Target, Nitrile hydratase accessory protein from Gammaproteobacteria bacterium: MVSTNTSISKFFRNGKEPVFAAPWEAHAFALTVKLYEQGLFSWVEWSNSLGEAIATNAEAPYYESWLEALESLVLEKGVIEAQELMLGIASLKSNH

Starting binder, a nanobody: QVQLVESGGGLVQAGGSLRLSCTASGRTSGLFLTAWFRQAPGKEREFLATVFGLSGSTYYMDSVKGRFTISRDKGKNTVYLQMDSLKPEDTAVYYCTALDLGPDITEYWGQGTQVTVSS

Backbone model:
Amino acid sequence: MVSTNTSISKFFRNGKEPVFAAPWEAHAFALTVKLYEQGLFSWVEWSNSLGEAIATNAEAPYYESWLEALESLVLEKGVIEAQELMLGIASLKSNH
Amino acid sequence: QVQLVESGGGLVQAGGSLRLSCTASGRTSGLFLTAWFRQAPGKEREFLATVFGLSGSTYYMDSVKGRFTISRDKGKNTVYLQMDSLKPEDTAVYYCTALDLGPDITEYWGQGTQVTVSS
Repeated sequence: MVSTNTSISKFFRNGKEPVFAAPWEAHAFALTVKLYEQGLFSWVEWSNSLGEAIATNAEAPYYESWLEALESLVLEKGVIEAQELMLGIASLKSNH
Repeated sequence: QVQLVESGGGLVQAGGSLRLSCTASGRTSGLFLTAWFRQAPGKEREFLATVFGLSGSTYYMDSVKGRFTISRDKGKNTVYLQMDSLKPEDTAVYYCTALDLGPDITEYWGQGTQVTVSS
């Protein structure tokens, strides 16, 4: 499980505590926060991406729109750089 | 949790084609992305292409763009790498990877499949 700072978590949720229905939502949120902390994108870039994803399908569950926004932003900012940063976050489980 | 198995490698003449498969087994819901890498003897591992789990959007490195196509079959938990116009420089072990957002954020790697392109 990837943990996040409570203050930064509230920042991404406009001052609200995040609420997760499943572990993958928490992990998608945590990944996004960590990539932001590492400088992959700015707050404005994130806010715009999320807003566009929500507007594209207003009936989608919130964290599906969140994940769509993250995918779009990673693609826009650079998949190679994002993958390197994500490796620093993820637990490596390979068949050695 | 997740195991990745590559298949479809082999020996092929320059100019030929191969299709690699990467089949995920175990719990596969929540894969954020799947990617292909390769490593030639004595060289560093090289990223080739990615497909995103939700949107299906793809990204390619310039070295393979236009020759390689990554695609997926959600029903079979399989990602493909179609390799056309192969060159001897494409000779390498090809690895499938996936980033899983399941119980933990985890990167999985397959054991690799050898592709050899002869002149």

Structures and outcomes alike are computed here, not measured: they are a model's in silico predictions of how well each interface holds together. Residues are numbered sequentially along each chain shown.

## Variant 1: F52I

F52 sits in the binder's CDR2, where its aromatic ring lies against the target's E71, V74, L75 and V79, a largely hydrophobic stretch of helix. The mutation F52I swaps the ring for a smaller, branched aliphatic side chain.

Evaluated F52I. This binder is predicted to bind far more weakly than the best design so far, which is still the starting nanobody, so F52 stays. The model settles on no placement it trusts, so no new contacts can be read. Isoleucine is hydrophobic too, so the likely loss is the size and flatness of the ring.

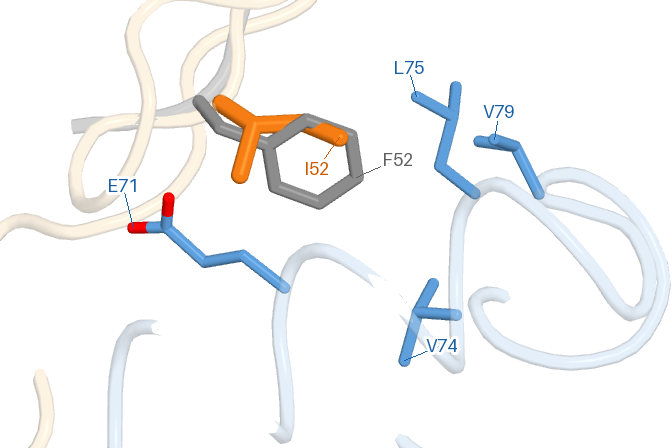
Close-up of F52I laid onto the earlier design's pose, with the old side chain in gray, the new one in orange and the target's E71, V74, L75 and V79 in blue. Throughout, dashed lines are the polar contacts of just the one model drawn; the text goes by what most predictions agree on, which may be fewer bonds.

## Variant 2: L54I

L54 is also in CDR2. Its side chain rests on the target's L67 and E68, while its backbone hydrogen-bonds to the target's E71. The mutation L54I keeps the size and hydrophobicity and changes only where the side chain branches.

Checked L54I in silico; it looks like a binder upgrade, of plain size. It becomes the best design so far and is carried forward. I54 keeps every contact of L54 and adds packing against E71. Elsewhere, the binder's L101 now reaches the target's L67, while F47, Y59 and I105 lose one contact each (to I80, L75 and L31). The branched shape may simply fit this patch better, though such a mixed exchange of contacts supports that only weakly.

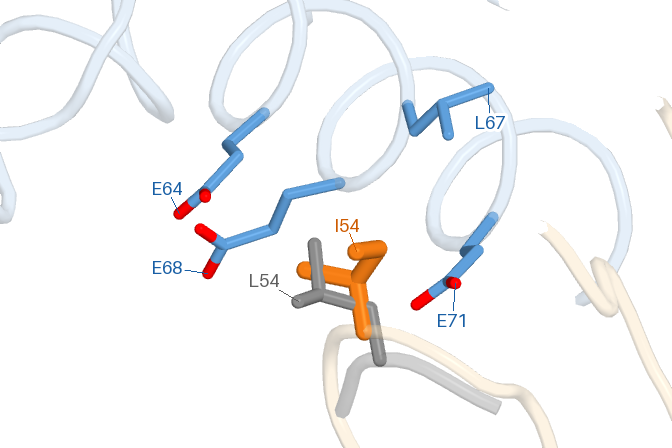
Close-up of L54I with the target's E64, L67, E68 and E71.

## Variant 3: F52H, Y59R and G102E

Three mutations arrive together. In CDR2, F52 packs on the target's E71, V74 and L75, and Y59 packs on V79. In CDR3, the backbone of G102 hydrogen-bonds to the target's H27. The replacements are histidine, arginine and glutamate.

The binder is changed by F52H, Y59R and G102E. What follows for binding is a severe predicted impairment, and none of the three is kept. Again the model offers no pose worth reading. F52H and Y59R both put polar side chains where the target is mostly hydrophobic, which probably costs binding, but nothing here separates their effects from that of G102E.

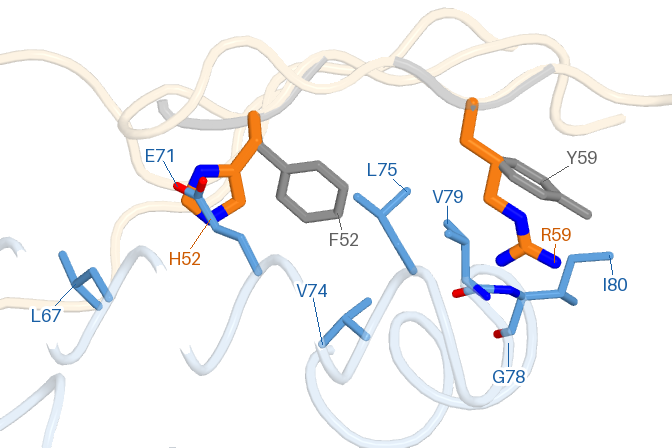
Close-up of F52H and Y59R laid onto the earlier design's pose, with the target's L67, E71, V74, L75, G78, V79 and I80.

## Variant 4: L33F, S57G and L101A

These mutations are spread over all three loops. L33, in CDR1, makes only slight contact with the target's Q83 and M86, and S57, in CDR2, grazes L75. L101, in CDR3, does more: its side chain packs on the target's A28 and L67, and its backbone hydrogen-bonds to H27.

Consider L33F, S57G and L101A. Relative to the best design so far, the predicted affinity of this binder for the target is lowered, by a large margin, and the design stays as it was. No reliable placement emerges. L101A trims away most of a side chain that was filling space against the target, so it is a plausible contributor, but the blame cannot be assigned from this variant alone.

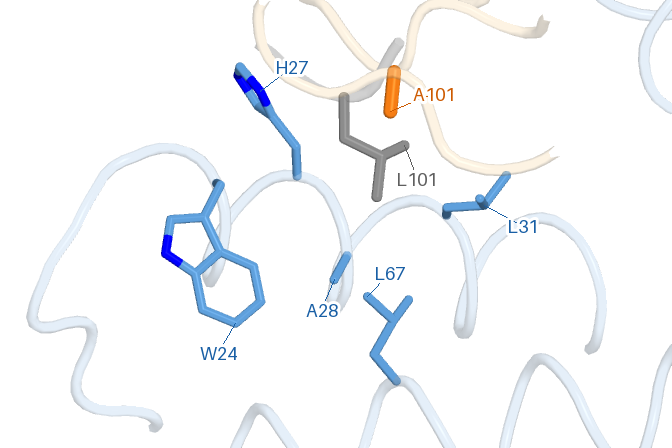
Close-up of L101A with the target's W24, H27, A28, L31 and L67.

## Variant 5: S57R

S57 now changes by itself. This small CDR2 residue only skims the target's L75, and the mutation S57R replaces it with a long, positively charged side chain.

Assuming the binder acquires S57R, the complex with the target is expected to be far less stable. The mutation is not carried forward. The model cannot place this variant with confidence, and the contacts do not explain the size of the drop: S57 had very little contact to lose.

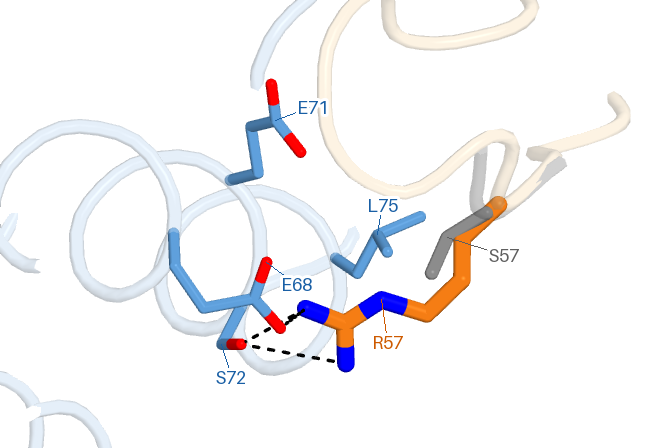
Close-up of S57R with the target's E68, E71, S72 and L75.

## Variant 6: S55Y

S55, in CDR2, is small but well connected. Both its backbone and its side chain hydrogen-bond to the target's E71. The mutation S55Y keeps a hydroxyl group but sets it at the end of a large aromatic ring.

S55Y makes predicted binding much weaker, so S55 remains. No dependable pose is found, and the fate of the hydrogen bonds is unknown. The likely problem is bulk: serine sits close to E71, and tyrosine needs far more room.

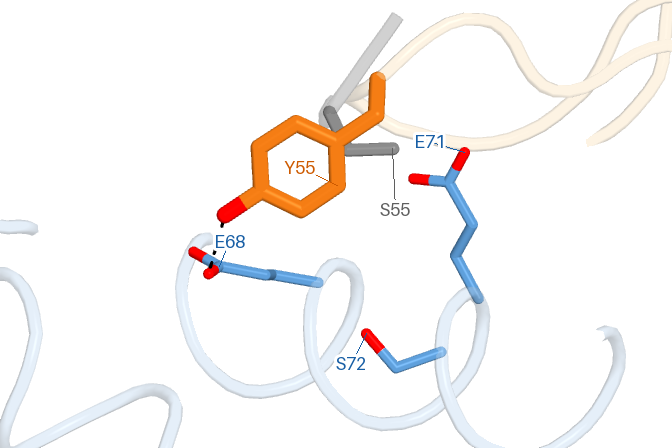
Close-up of S55Y with the target's E68, E71 and S72.

## Variant 7: I54V

This variant returns to position 54 in CDR2. I54 packs on the target's L67, E68 and E71 and keeps its backbone hydrogen bond to E71. The mutation I54V shortens the side chain by one carbon while keeping the branch.

Evaluated I54V. This binder is predicted to bind about as strongly as the best design so far, so there is no reason to replace I54, and it stays. V54 reproduces all the same contacts. The two side chains are close in shape and equally hydrophobic, which probably accounts for the similar result.

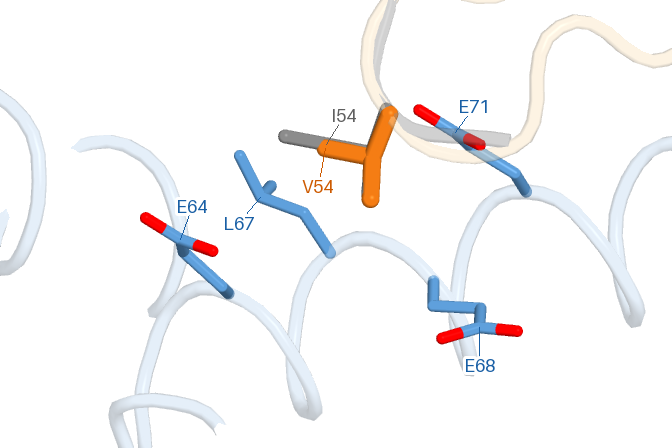
Close-up of I54V with the target's E64, L67, E68 and E71.

## Variant 8: E107Y

E107 lies in CDR3, with its side chain against the target's L87. The mutation E107Y removes a negative charge and brings in an aromatic ring.

Checked E107Y in silico; it looks like a binder upgrade, and a large one. It becomes the best design so far. Y107 packs on the target's M86, L87 and L92, and its backbone hydrogen-bonds with S91 and K93 on the neighboring strand. Nearby in CDR3, I105 picks up L31 and T106 picks up S91. A broad, uncharged ring probably suits these hydrophobic neighbors better than a carboxylate does.

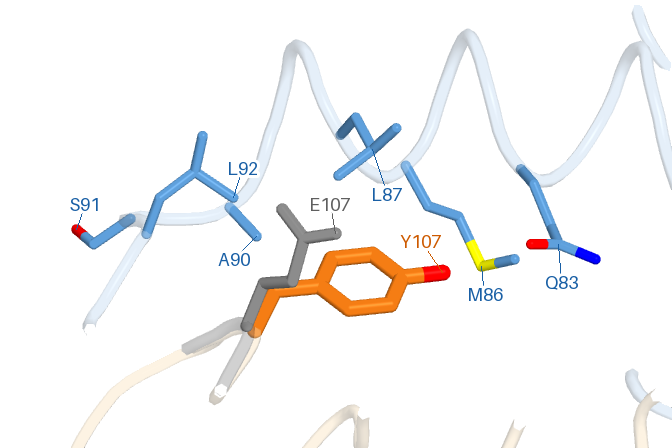
Close-up of E107Y with the target's Q83, M86, L87, A90, S91 and L92.

## Variant 9: I105S

I105, in CDR3, packs on the target's H27, L31 and A90, and its backbone hydrogen-bonds with S91. The mutation I105S substitutes a small, polar side chain.

The binder is changed by I105S. What follows for binding is a predicted impairment, again a large one, and I105 is retained. S105 only brushes L31, and the backbone bonding with S91 is gone. The binder's F32 gains V74, but I54 loses E68, G102 loses its backbone hydrogen bond to H27, and T106 loses S91. Serine is probably too small and too polar to fill the space isoleucine occupied.

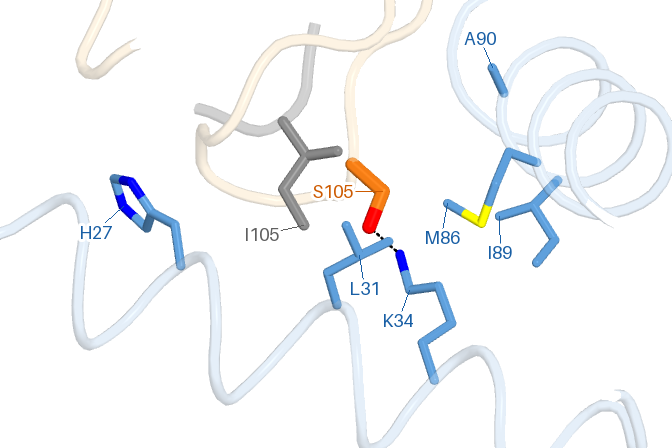
Close-up of I105S with the target's H27, L31, K34, M86, I89 and A90.

## Variant 10: F32V, I105S and T106I

I105S is tried again with two companions. F32, in CDR1, packs on the target's L67, L70, E71 and M86. In CDR3, I105 has the contacts just described, and T106 packs on S91 and K93.

Consider F32V, I105S and T106I. Relative to the best design so far, the affinity of this binder for the target is predicted to be lowered, and by a lot. Nothing is carried forward, and no trustworthy pose is available. I105S alone already brings a large predicted loss, so it may well dominate here. F32V and T106I do not rescue it, and their own effects stay hidden.

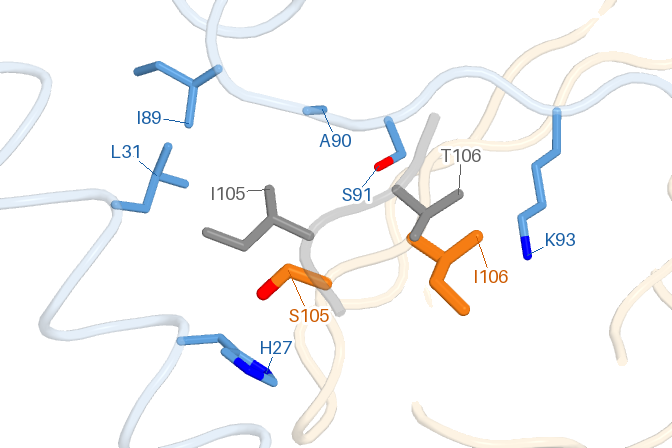
Close-up of I105S and T106I laid onto the earlier design's pose, with the target's H27, L31, I89, A90, S91 and K93.

## Variant 11: Y59R, Y107H and Y108V

Three tyrosines change at once. Y59, in CDR2, packs on the target's V79. In CDR3, Y107 packs on M86, L87 and L92 with backbone hydrogen bonds to S91 and K93, and Y108 packs on K93.

Assuming the binder acquires Y59R, Y107H and Y108V, the complex with the target is modelled as far less stable, and all three tyrosines stay. The binder shifts on the target. R59 moves to L75, and V108 finds no steady contact. H107 packs on M86 and A90, and its side chain hydrogen-bonds to the backbone of M86, but the backbone bonds to S91 and K93 disappear. L99 gains I89, while L4 loses its backbone bond to N95, F32 loses M86 and F47 loses V79. Losing the strand pairing at 107 is a likely part of the cost, though the three changes cannot be separated.

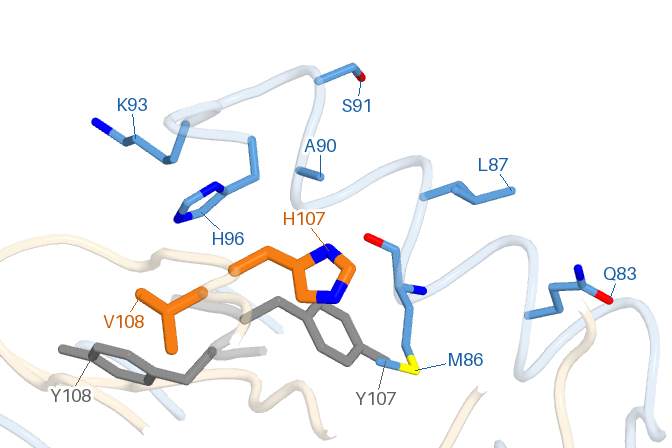
Close-up of Y107H and Y108V with the target's Q83, M86, L87, A90, S91, K93 and H96.

## Variant 12: T50V, Y59S and Y107W

T50, in CDR2, lightly touches the target's V79 and Q83. Y59 packs on V79, and Y107 holds its place against M86, L87 and L92, with backbone bonds to S91 and K93. The mutations bring in valine, serine and tryptophan.

T50V, Y59S and Y107W together make predicted binding much weaker, and the best design so far is unchanged. V50 does pack on V79, but S59 barely reaches L75 and V79. W107 packs on Q83, L87 and A90 and gives up M86, L92 and the backbone bonds. Elsewhere, F32 loses M86, G53 loses its backbone bond to E71, and I54 loses E68. Tryptophan is aromatic too, so a ring at 107 may not be enough; its extra bulk may disturb the pairing with the strand.

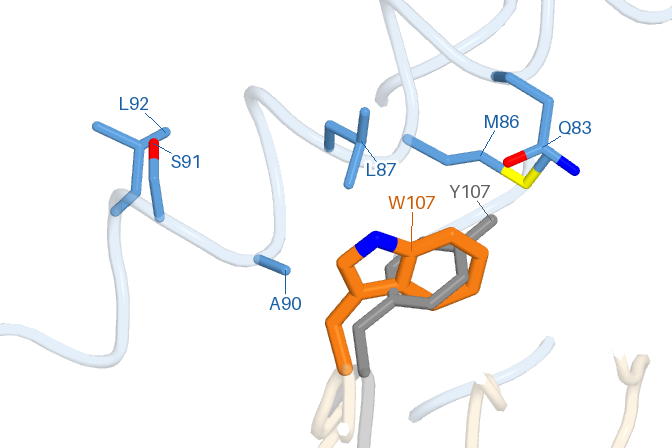
Close-up of Y107W with the target's Q83, M86, L87, A90, S91 and L92.

## Variant 13: F52V, S57I and Y107L

All three replacements are aliphatic. F52 packs on the target's E71, V74 and L75, S57 grazes L75, and Y107 has its usual packing and strand pairing.

Evaluated F52V, S57I and Y107L. This binder is predicted to bind more weakly than the best design so far, a plain loss, and the mutations are dropped. The pose shifts. V52 packs on E68, E71 and S72, I57 makes no steady contact, and L107 keeps M86 and L87 but loses L92 and the backbone bonds. There are gains: S29 reaches W24, F32 reaches L31, and the backbone of L33 bonds to E71. Against them, L4 loses N95, F32 loses M86 and I54 loses L67. Smaller side chains without rings at 52 and 107 probably cover the hydrophobic surface less well.

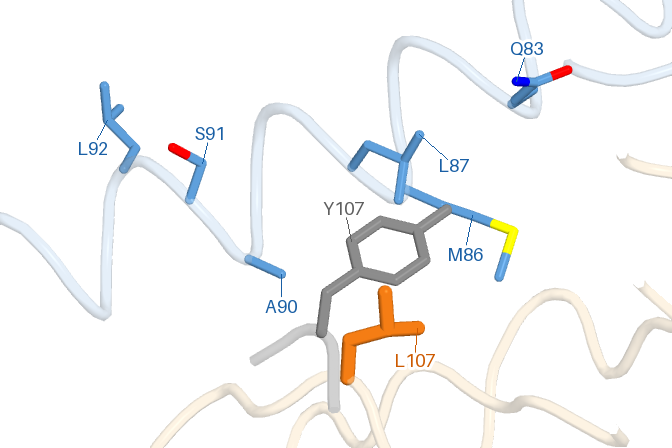
Close-up of Y107L with the target's Q83, M86, L87, A90, S91 and L92.

## Variant 14: F52M, Y59R and Y107R

The same F52 and Y107 contacts are at stake, along with Y59 on the target's V79. Methionine is long and flexible, and the two arginines add positive charge.

Checked F52M, Y59R and Y107R in silico; the set looks like a binder downgrade, and a large one. None is kept. The pose moves again. M52 packs on E68, E71, S72 and L75, and R59 on L75. R107 packs on M86 and A90, and its side chain hydrogen-bonds to the backbone of M86, but the backbone bonds to S91 and K93 are lost. L33 gains E71 and M86, and F37 gains M86, while L4, F32 and I54 lose contacts with N95, M86 and E71. Charge in place of the ring at 107 is a likely part of the problem, though not an isolated one.

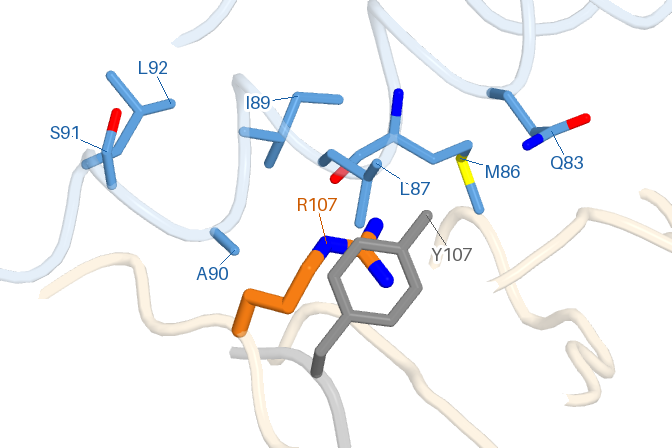
Close-up of Y107R with the target's Q83, M86, L87, I89, A90, S91 and L92.

## Variant 15: S57R

S57R returns, now in a binder that carries Y107. S57 still only grazes the target's L75.

The binder is changed by S57R. What follows for binding is no clear net effect in the prediction, and S57 stays. This time the pose is readable: R57 forms a salt bridge with the target's E68, hydrogen-bonds to S72, and packs on S72 and L75. Opposite charges make that bridge sensible, yet it brings no predicted gain. The contacts do not show why the same mutation looked so damaging before E107Y.

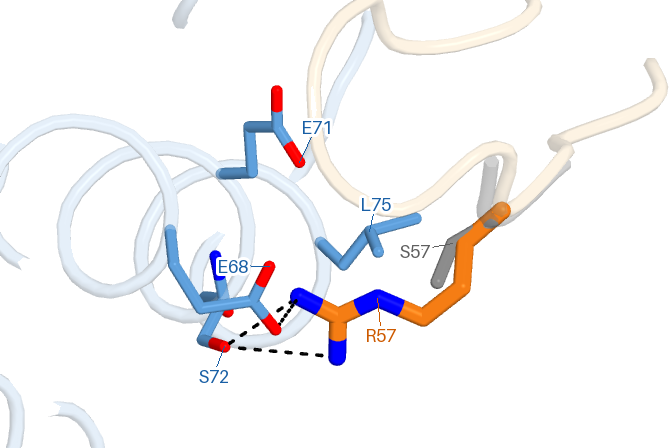
Close-up of S57R, in the binder that carries Y107, with the target's E68, E71, S72 and L75.

## Variant 16: L33Y, L99Y and G102S

L33, in CDR1, lightly touches the target's M86. In CDR3, L99 packs on M86, and the backbone of G102 hydrogen-bonds to H27. The mutations add two tyrosines and a serine.

Consider L33Y, L99Y and G102S. Relative to the best design so far, the predicted affinity of this binder for the target is raised, by a plain amount, and all three are carried forward. Y33 packs on Q83 and M86. Y99 packs on M86 and A90, and its side chain hydrogen-bonds to the backbone of M86. S102 packs on W24 but loses the bond to H27. T50 now bonds to Q83 and Q111 to H96, while F47, I105 and T106 lose V79, L31 and S91. Tyrosine can both pack and hydrogen-bond, which probably helps around M86, but the three contributions are not separated.

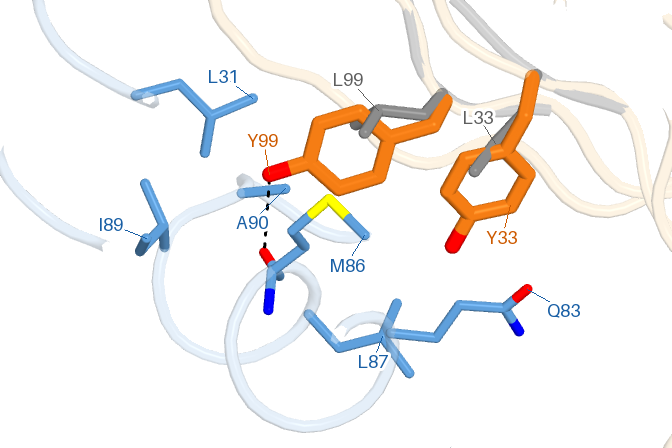
Close-up of L33Y and L99Y with the target's L31, Q83, M86, L87, I89 and A90.

## Variant 17: Y99G

Y99, in CDR3, packs on the target's M86 and A90, with its side chain hydrogen-bonded to the backbone of M86. The mutation Y99G removes the side chain altogether.

Assuming the binder acquires Y99G, the complex with the target is predicted to be far less stable, so Y99 stays. The model finds no convincing pose. Glycine can supply neither the packing nor the side-chain hydrogen bond, which is the likeliest reason.

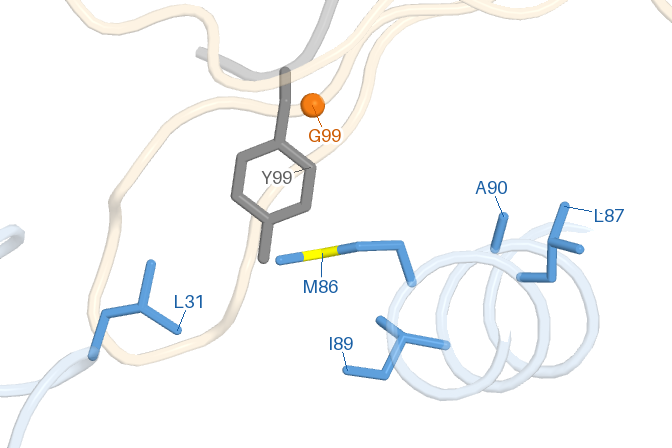
Close-up of Y99G with the target's L31, M86, L87, I89 and A90.

## Variant 18: Y33V

Y33, in CDR1, packs on the target's Q83 and M86. The mutation Y33V leaves a short aliphatic side chain.

Y33V makes predicted binding much weaker, and Y33 is kept. No pose can be relied on. Valine lacks the reach and the ring of tyrosine, but earlier designs managed with a lightly touching leucine here, so the contacts do not fully explain so large a drop.

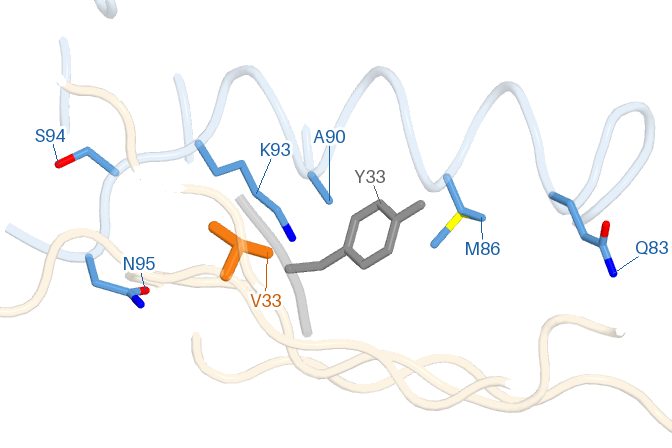
Close-up of Y33V with the target's Q83, M86, A90, K93, S94 and N95.

## Variant 19: L101P

L101, in CDR3, packs on the target's W24, A28 and L67, and its backbone hydrogen-bonds to H27. The mutation L101P introduces the most rigid of the standard residues.

Evaluated L101P. This binder is predicted to bind far more weakly than the best design so far, and L101 stays. The model reaches no confident placement. Proline restricts the backbone, so it may disturb both the loop and the contacts that depend on its shape.

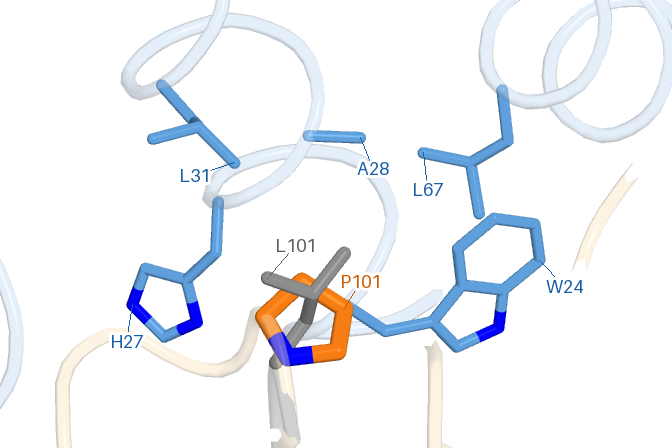
Close-up of L101P laid onto the earlier design's pose, with the target's W24, H27, A28, L31 and L67.

## The final design

The overall best is the binder from the sixteenth variant. It carries L33Y, L54I, L99Y, G102S and E107Y, and is predicted to bind far more strongly than the starting nanobody.

Final binder: QVQLVESGGGLVQAGGSLRLSCTASGRTSGLFYTAWFRQAPGKEREFLATVFGISGSTYYMDSVKGRFTISRDKGKNTVYLQMDSLKPEDTAVYYCTAYDLSPDITYYWGQGTQVTVSS

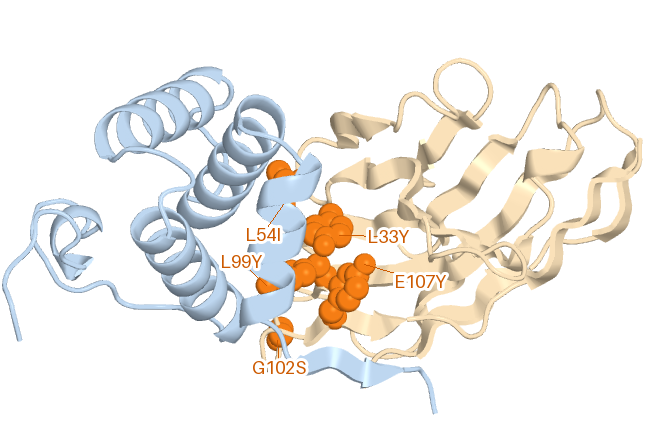
The whole final complex, with the target in pale blue, the binder in pale orange and the side chains that differ from the start as orange spheres.

## What this target wants from a binder

The predictions favor a binder that covers a hydrophobic helical surface and also pairs with the strand beside it.

In CDR2, they favor phenylalanine at 52, against E71, V74 and L75. Isoleucine alone is predicted to be far worse, and histidine, valine and methionine all appear in losing combinations. Position 54 suits a branched aliphatic side chain: isoleucine improves on leucine, and valine does about as well. Position 55 favors a small serine beside E71, with tyrosine a poor replacement. Arginine at 57 is no better than serine, even with a salt bridge. Tyrosine at 59 looks worth keeping, but its replacements were only tried alongside other changes.

In CDR3, tyrosine at 107 is the clearest gain, combining packing on L87 and L92 with backbone bonds to S91 and K93. Histidine, tryptophan, leucine and arginine there all come with losses, though always in company. Position 105 needs a hydrophobic side chain such as isoleucine, since serine alone costs a great deal. Leucine at 101 should be kept from proline, and probably from alanine.

Around M86, the predictions favor tyrosine at 33 and 99. They arrived together with G102S, so their separate gains are unknown, but replacing either one in the final design, with valine at 33 or glycine at 99, is predicted to be very costly.

What to avoid, then, is shrinking the side chains that cover the hydrophobic surface, putting charge in their place, crowding S55, or disturbing the backbone pairing with the strand. New contacts alone are a poor guide: several losing variants gained some while giving up others.